The binder covered a surface of a Streptomyces helix-turn-helix transcriptional regulator made up of an exposed strand and a neighbouring helix rich in hydrophobic side chains.

Target sequence: MSHGGDRKLDLKVVSVAVYADDRVSQEGAVSWLRGRDDVRITEESDAASVVVLLTEAVDQRAIQYLHKFVKVGDQRAVLIPNHLGPGNLLDAVRSGMKILLPRDAVTGDRLVEAVLTASRGRTEMPLESLVTLLAQVSVESERVEITPRDINVLSLMAEGKDTEEIAAQLNYSPRTIKLIIQNFTTRFNLSNRTHAVAYAIRHGYIQ

Starting 80-residue minibinder: GEEEIEELIEEILEMIESGEASNQEIIELLREALDKLRELDPPEYVSLPSFNPKTPREALLFIAPILQEGLMEYIRRKRQ

Here is the predicted structure of the unmutated complex.
Amino acid sequence: MSHGGDRKLDLKVVSVAVYADDRVSQEGAVSWLRGRDDVRITEESDAASVVVLLTEAVDQRAIQYLHKFVKVGDQRAVLIPNHLGPGNLLDAVRSGMKILLPRDAVTGDRLVEAVLTASRGRTEMPLESLVTLLAQVSVESERVEITPRDINVLSLMAEGKDTEEIAAQLNYSPRTIKLIIQNFTTRFNLSNRTHAVAYAIRHGYIQ
Amino acid sequence: GEEEIEELIEEILEMIESGEASNQEIIELLREALDKLRELDPPEYVSLPSFNPKTPREALLFIAPILQEGLMEYIRRKRQ
Repeated sequence: MSHGGDRKLDLKVVSVAVYADDRVSQEGAVSWLRGRDDVRITEESDAASVVVLLTEAVDQRAIQYLHKFVKVGDQRAVLIPNHLGPGNLLDAVRSGMKILLPRDAVTGDRLVEAVLTASRGRTEMPLESLVTLLAQVSVESERVEITPRDINVLSLMAEGKDTEEIAAQLNYSPRTIKLIIQNFTTRFNLSNRTHAVAYAIRHGYIQ
Repeated sequence: GEEEIEELIEEILEMIESGEASNQEIIELLREALDKLRELDPPEYVSLPSFNPKTPREALLFIAPILQEGLMEYIRRKRQ
């Protein structure tokens, strides 16, 4: 049977635990949260669905706090660092961080909204933090490999096709084909596309 | 512009769906899309569905929609 109608009896108050390096920061965050009827503060992290962490930075120490206070499963974290700087953003996300909210952007309304957003499992972060996140994903994914698509592009280059012809045949933009060639030459420390074709033939990737 | 970024994001999503592109290729296209979006006075924050990537590929699957949502929020603001 349908589960329609159950929503009006689901008046769930979001339970929140707050942790900070210093008491003034903790008391400030608690004060903002106490003014709301959709949020309830608890001192027991096990009972909280959302954990708010006020930290110095997004670094290994913050990751340790996440592991200590955010348990696997339903708990989600709002991380409020003093400084964004380079840090362990990917690890923080994996450790349960859902909301990244810089300390200087915090208001009572923003904090409550962050808690509610986190409780729904949604992620929110500064757009600028995506630069850091992508760099960290790049480092984790770095390895030297040749793909079937590299081989297809190199084969068509060896047949004398230009970038636009290759793009049309493989159903990509010319910009994407240029990127594939450039990426291949960079990964294998090759000088240009002619060198890339010669390399691929020499090493048996294409004929 | 807006259209160039949208086309780039759509291409990235197609590359991810096809499974043929390397992570590094997707990352470089995402960097390009992100740089272009940052030039447009985008929203300061982005929000999207749950994110818990176990692998680099899963993280890229998450980041592409983040950029798409950021572009859509920028477009929505300009229409208001």

Initially, binder residues 44–50 paired backbone to backbone with the target's Gly121–Leu127 segment, while the binder's second and third helices lay against target Leu127, Leu130, Leu134 and Val137. Every structure and binding effect described here was computed, not measured. Each mutant was made from the running best and compared with it, and its substitutions were kept only if it proved superior. Residues numbered above 80 always belong to the target.

## Mutant 1: L30Y and F62L

In the binder's helices, Leu30 packed against target Leu134, while Phe62 had no steady partner. The mutant was inferior by the score. Tyr30 still reached Leu134 and Leu62 gained nothing, but packing on Leu127, Met125 and Val137 thinned elsewhere. Neither substitution could be blamed separately.

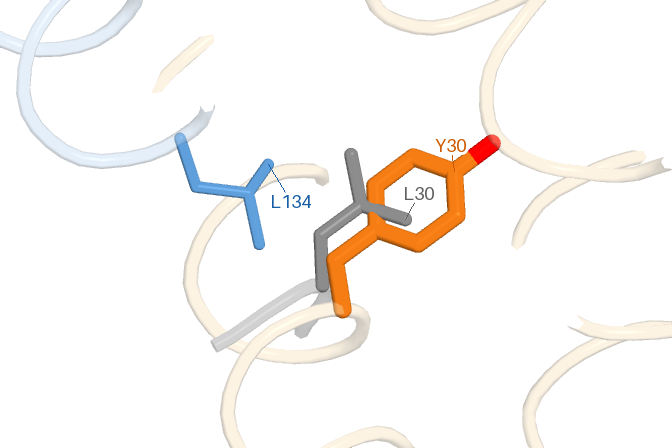
L30Y beside target Leu134, with the old side chain gray, the new one orange and the target blue. Dashes in these pictures mark polar contacts in a single prediction; only those that persist from model to model count as bonds in the text.

## Mutant 2: P42Y

Binder Pro42, in the loop before the strand, rested on target Leu127. Tyrosine was predicted to impair binding greatly. It kept that contact, but the second helix lost packing on Val131, Val137 and Ser141, perhaps because proline's rigidity had helped position it.

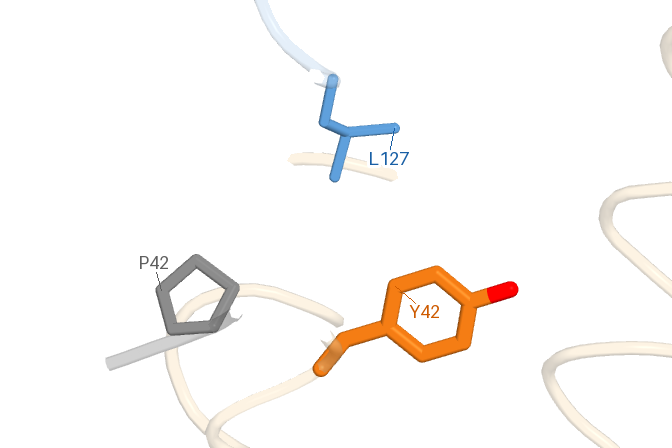
P42Y beside target Leu127.

## Mutant 3: T55Y

The binder's loop residue Thr55 only grazed target Arg94 and Glu140. By the score, tyrosine was inferior. Its ring reached His203, which apparently did not compensate for contacts lost with Ser141 and Met125.

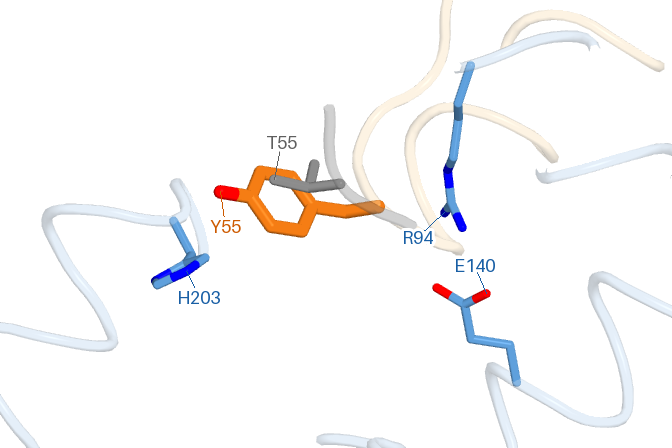
T55Y with target Arg94, Glu140 and His203.

## Mutant 4: L48K

On the binder's strand, Leu48 packed against target Thr123 and shared a backbone hydrogen bond with it. Lysine was far inferior by the score. The complex could not be modelled reliably; a charge may have been poorly tolerated so near the hydrophobic patch.

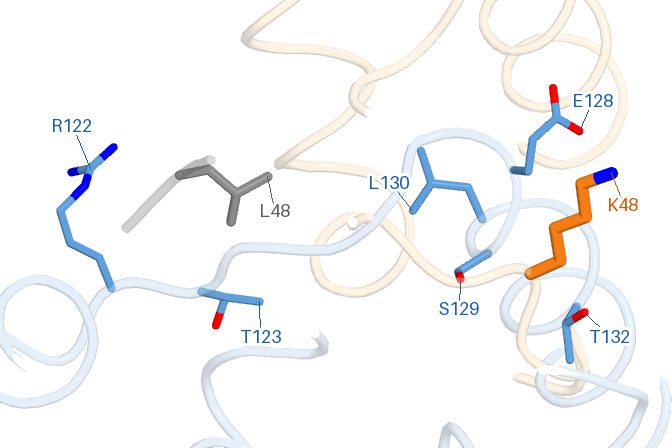
L48K laid onto the earlier pose, near target Arg122, Thr123 and Leu130.

## Mutant 5: N23D and Q24L

In the binder's second helix, Asn23 packed on target Ser141, and Gln24 brushed Ser138 and Ser141. The pair was predicted to impair binding. Both replacements made only glancing contact, and neither acid nor leucine seemed suited to a polar patch that included Glu142.

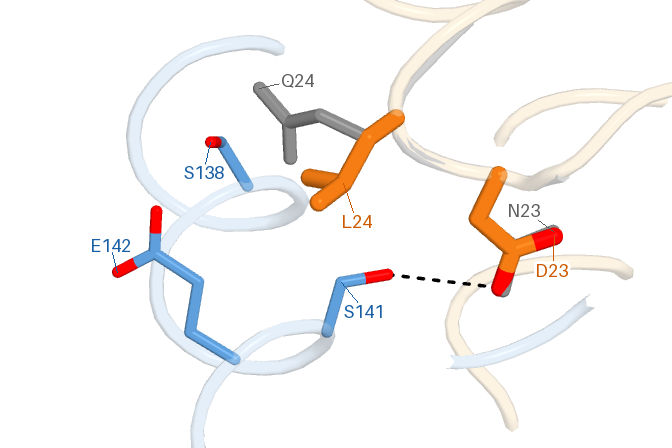
N23D and Q24L near target Ser138, Ser141 and Glu142, with the old binder laid onto the new pose.

## Mutant 6: I66F

Ile66, in the binder's third helix, packed against target Leu130. Phenylalanine was superior by the score, and I66F entered the running best. The ring touched both Leu130 and Thr123, and binder residues 47, 49 and 50 gained contacts with Arg122 or Thr123, although Phe51 lost its packing. The larger side chain probably filled space between the target's strand and helix.

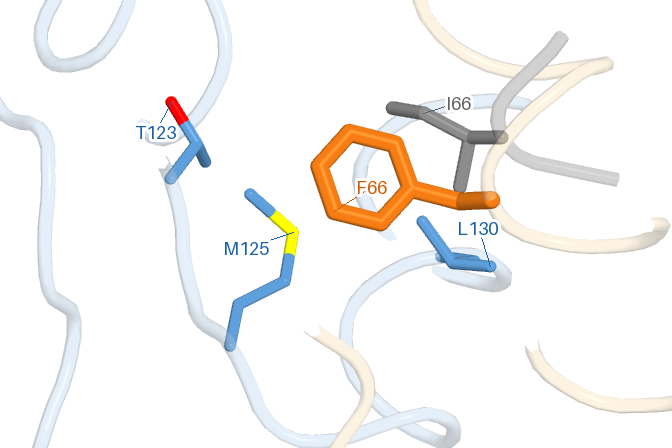
I66F with target Thr123, Met125 and Leu130.

## Mutant 7: L48F

Binder Leu48 now held target Thr123 through its backbone alone. Phenylalanine was predicted to impair binding severely. It added packing on Thr123, but other binder residues lost contact with Leu127 and Val137, suggesting that the ring was accommodated at a cost.

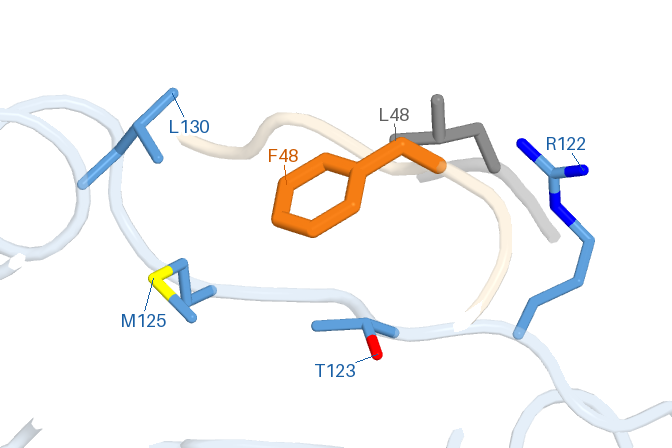
L48F with target Arg122, Thr123, Met125 and Leu130.

## Mutant 8: L48F and N52T

The same substitution opposite Thr123 was combined with one at binder Asn52, a loop residue that packed on target Arg94 and hydrogen-bonded to its backbone. This mutant was superior by the score and became the running best. Phe48 again packed on Thr123. Thr52 kept only the packing on Arg94, but binder Thr55 and Ser50 gained hydrogen bonds to Arg94 and Lys98, respectively. Threonine evidently made the difference when Phe48 was present, perhaps by reshaping the loop; it was never tested alone.

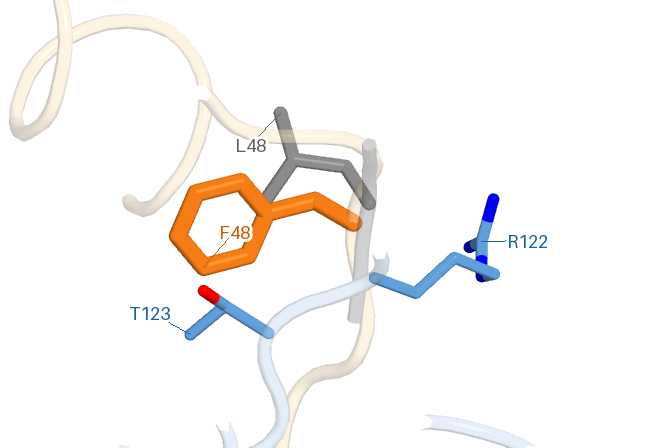
L48F beside target Arg122 and Thr123.

## Mutant 9: P43S

The binder's loop residue Pro43 hardly reached target Leu127, yet serine was far inferior by the score. It made no steady contact, the binder shifted, and hydrogen bonds to Ser138 and Glu145 disappeared. Proline had probably served to stiffen the approach to the strand.

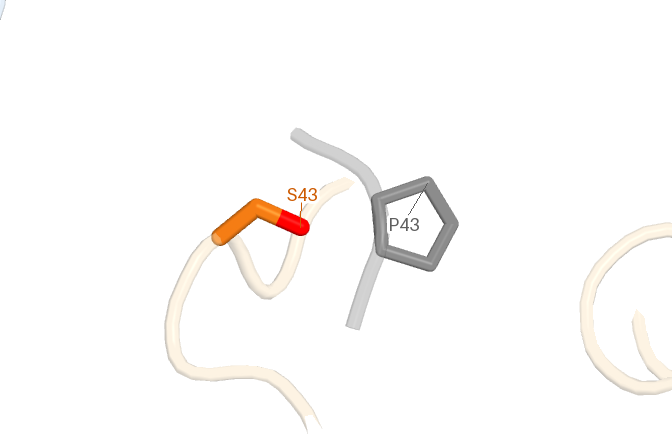
P43S, with the old binder laid onto the new pose and no target residue close enough to draw.

## Mutant 10: Y45F and P53D

Binder Tyr45 lay on target Pro102, Met125 and Pro126, while Pro53 packed on Val93 and accepted a backbone hydrogen bond from Arg94. Together, the substitutions were predicted to impair binding. Phe45 touched more of the target, but Asp53 disengaged and the pose moved. Losing proline's nonpolar contact was a plausible, though unisolated, cause.

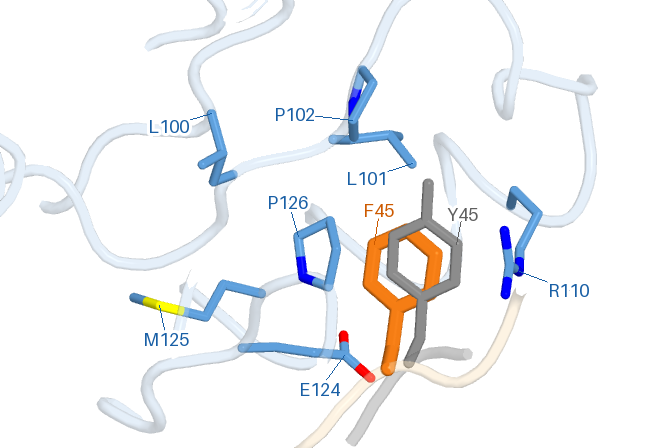
Y45F with target residues including Pro102, Met125 and Pro126.

## Mutant 11: N23H and P53Q

Binder Asn23 now packed on target Glu145 and bonded to it through its backbone, while Pro53 held Val93 and Arg94. The mutant was inferior by the score. His23 bonded to Glu145 and packed on Ser141 and Glu142, but Gln53 lost contact and the binder shifted. The resemblance to the preceding mutant suggested a role for Pro53.

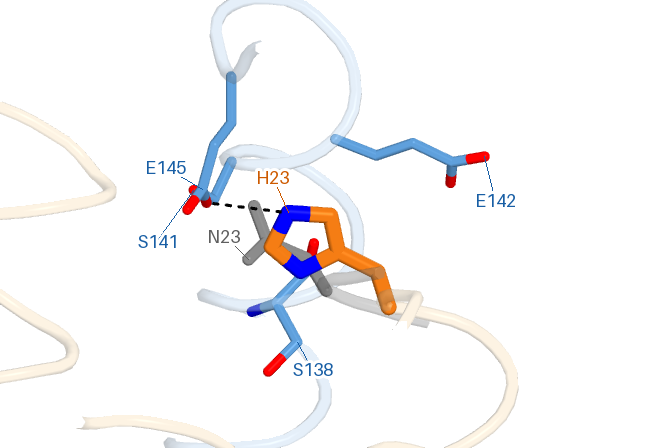
N23H with target Ser141, Glu142 and Glu145, the old binder laid onto the new pose.

## Mutant 12: F66I

Binder Phe66 had by now settled among target Met125, Leu127, Leu130 and Leu133. Restoring isoleucine was predicted to impair binding greatly. Only the Leu130 contact survived, supporting the idea that this hollow needed the ring's reach.

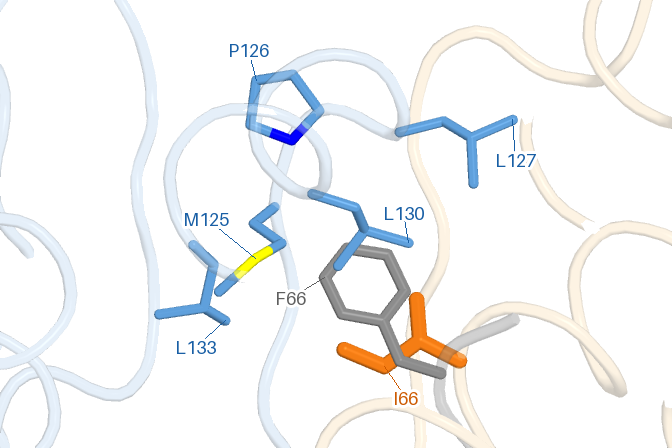
F66I among target Met125, Leu127, Leu130 and Leu133.

## Mutant 13: S47L

On the binder's strand, Ser47 hydrogen-bonded to target Arg122 through backbone and side chain, and packed on Glu124. Leucine was inferior by the score. It merely packed on Arg122, and binder Ser50 lost bonds to Lys98 and Gly121. These charged surroundings apparently favored a small hydroxyl side chain.

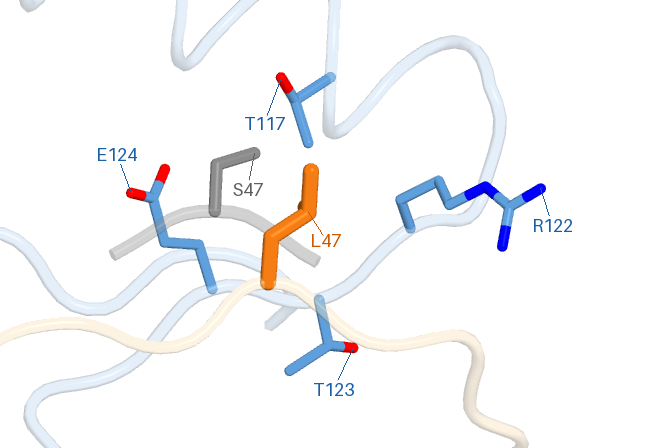
S47L with target Arg122, Thr123 and Glu124.

## Mutant 14: S47P and L60A

Binder Ser47, the partner of target Arg122, was replaced along with Leu60, which packed on Val137 from the third helix. The result was far inferior by the score. Pro47 lost the hydrogen bonds, having neither hydroxyl nor backbone NH, and Ala60 fell short of Val137. Either loss could have been responsible.

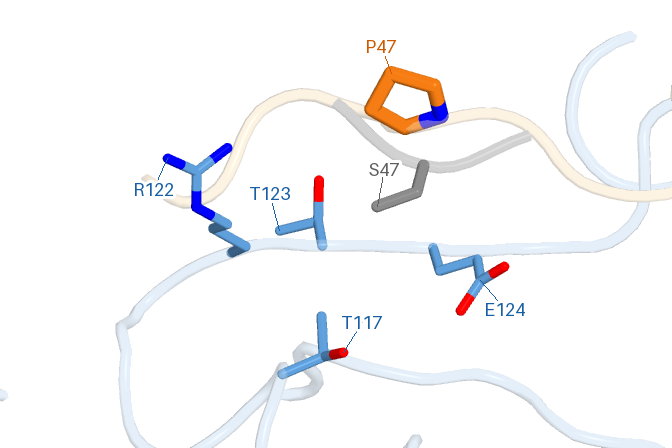
S47P with target Arg122, Thr123 and Glu124.

## Mutant 15: Q24L and R38N

In the binder's second helix, Gln24 hydrogen-bonded to target Ser138, and Arg38 formed a salt bridge with Glu128. Replacing both was predicted to impair binding severely. Leucine could not make those bonds, the shorter, neutral asparagine only skimmed Glu128, and the pose shifted. The helix had probably lost an anchor near each end.

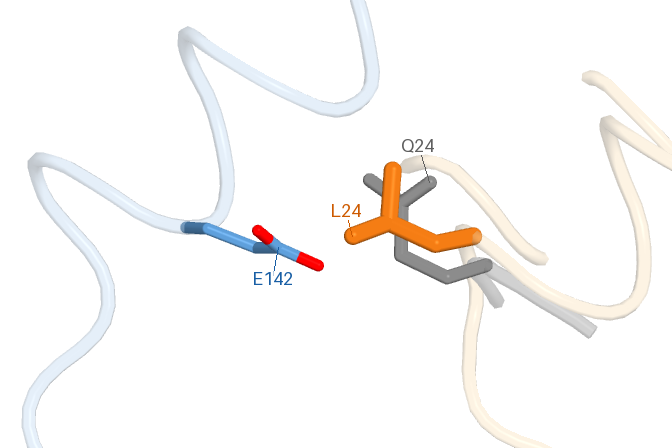
Q24L near target Glu142, with the old binder laid onto the new pose.

## Mutant 16: V46L

Binder Val46 paired with the backbone of target Met125 and packed on Leu127. By the score, leucine was far inferior. The pairing survived, but the packing did not, and distant bonds to Ser138 and Glu145 broke. Valine's compact, β-branched shape probably suited the strand better.

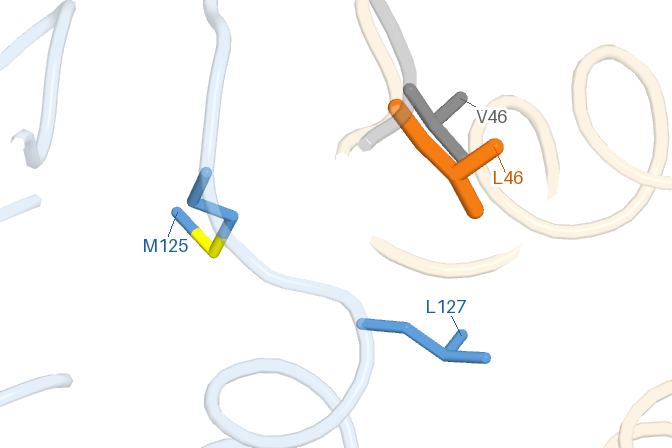
V46L beside target Met125 and Leu127, with the old binder laid onto the new pose.

## Mutant 17: E44I and F48L

Binder Glu44 paired with the backbone of target Leu127, and Phe48 both paired with and packed on Thr123. The mutant was predicted to impair binding greatly. Those contacts persisted and Ile44 added packing on Leu127, yet the binder moved and released Ser138 and Glu145. The local contacts did not explain the outcome.

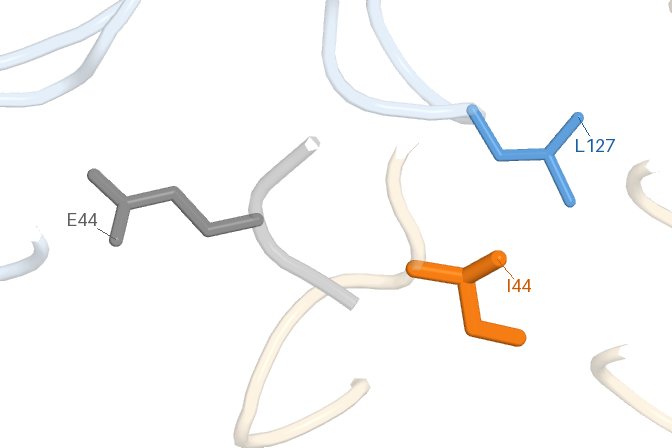
E44I beside target Leu127, with the old binder laid onto the new pose.

## Mutant 18: S50D and P56D

Binder Ser50 hydrogen-bonded to target Lys98, Gly121 and Thr123, while Pro56 packed on Glu140 and Val144 from the third helix. The double aspartate mutant was far inferior by the score. Asp50 formed salt bridges with target Arg76 and Lys98, and Asp56 with Arg94, but Asp56 also sat near Glu140. That repulsion and the lost Thr123 bond may have outweighed the gains.

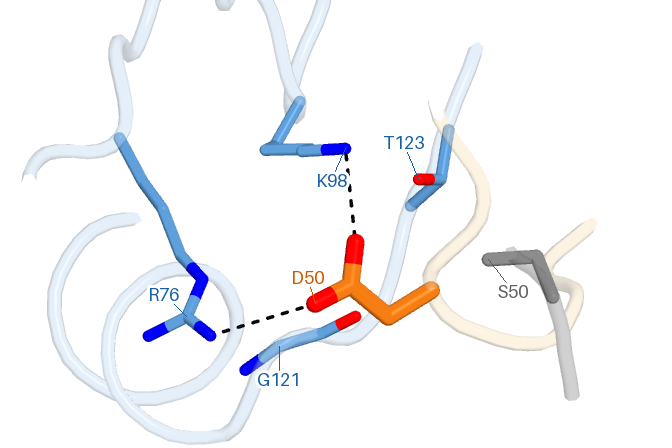
S50D with target Arg76, Lys98, Gly121 and Thr123, the old binder laid onto the new pose.

## What the predictions favored

The best design overall was mutant 8, carrying L48F, N52T and I66F. It was far superior to the start by the score, and its interface was modelled with confidence.

Final sequence: GEEEIEELIEEILEMIESGEASNQEIIELLREALDKLRELDPPEYVSFPSFTPKTPREALLFIAPFLQEGLMEYIRRKRQ

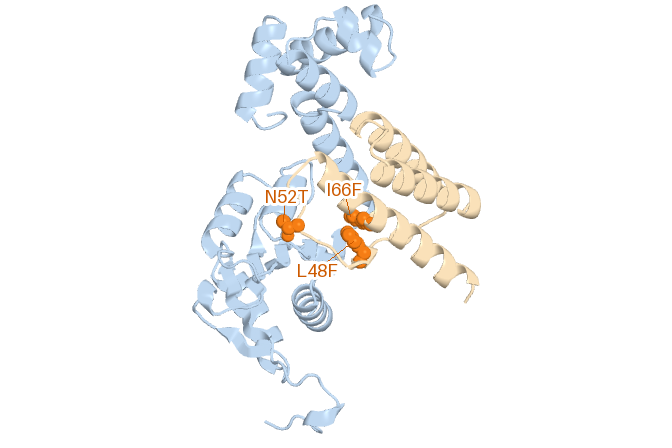
The final complex, with the target pale blue, the binder pale orange and the substituted side chains as orange spheres.

The predictions favored a binder strand paired with the target's Gly121–Leu127 segment, with compact valine at position 46 and serine at 47, facing Arg122. The clearest preference was for phenylalanine at 66, among Met125, Leu127, Leu130 and Leu133. Phenylalanine at 48 was favored only alongside threonine at 52. Binder Ile27, Leu30, Leu34, Leu60 and Ile63 supplied the surrounding hydrophobic cover, largely unprobed individually.

At the margins, the predictions favored polar partners, with binder Gln24 at Ser138, Arg38 at Glu128 and Ser50 at Lys98, and they favored keeping the prolines at 42, 43, 53 and 56. Apart from Pro42 and Pro43, that evidence came from double mutants. They argued against lysine at 48, leucine at 46 or 47, and probably an acid beside Glu140. Extra contacts or salt bridges were not enough when the established strand and helix contacts loosened elsewhere.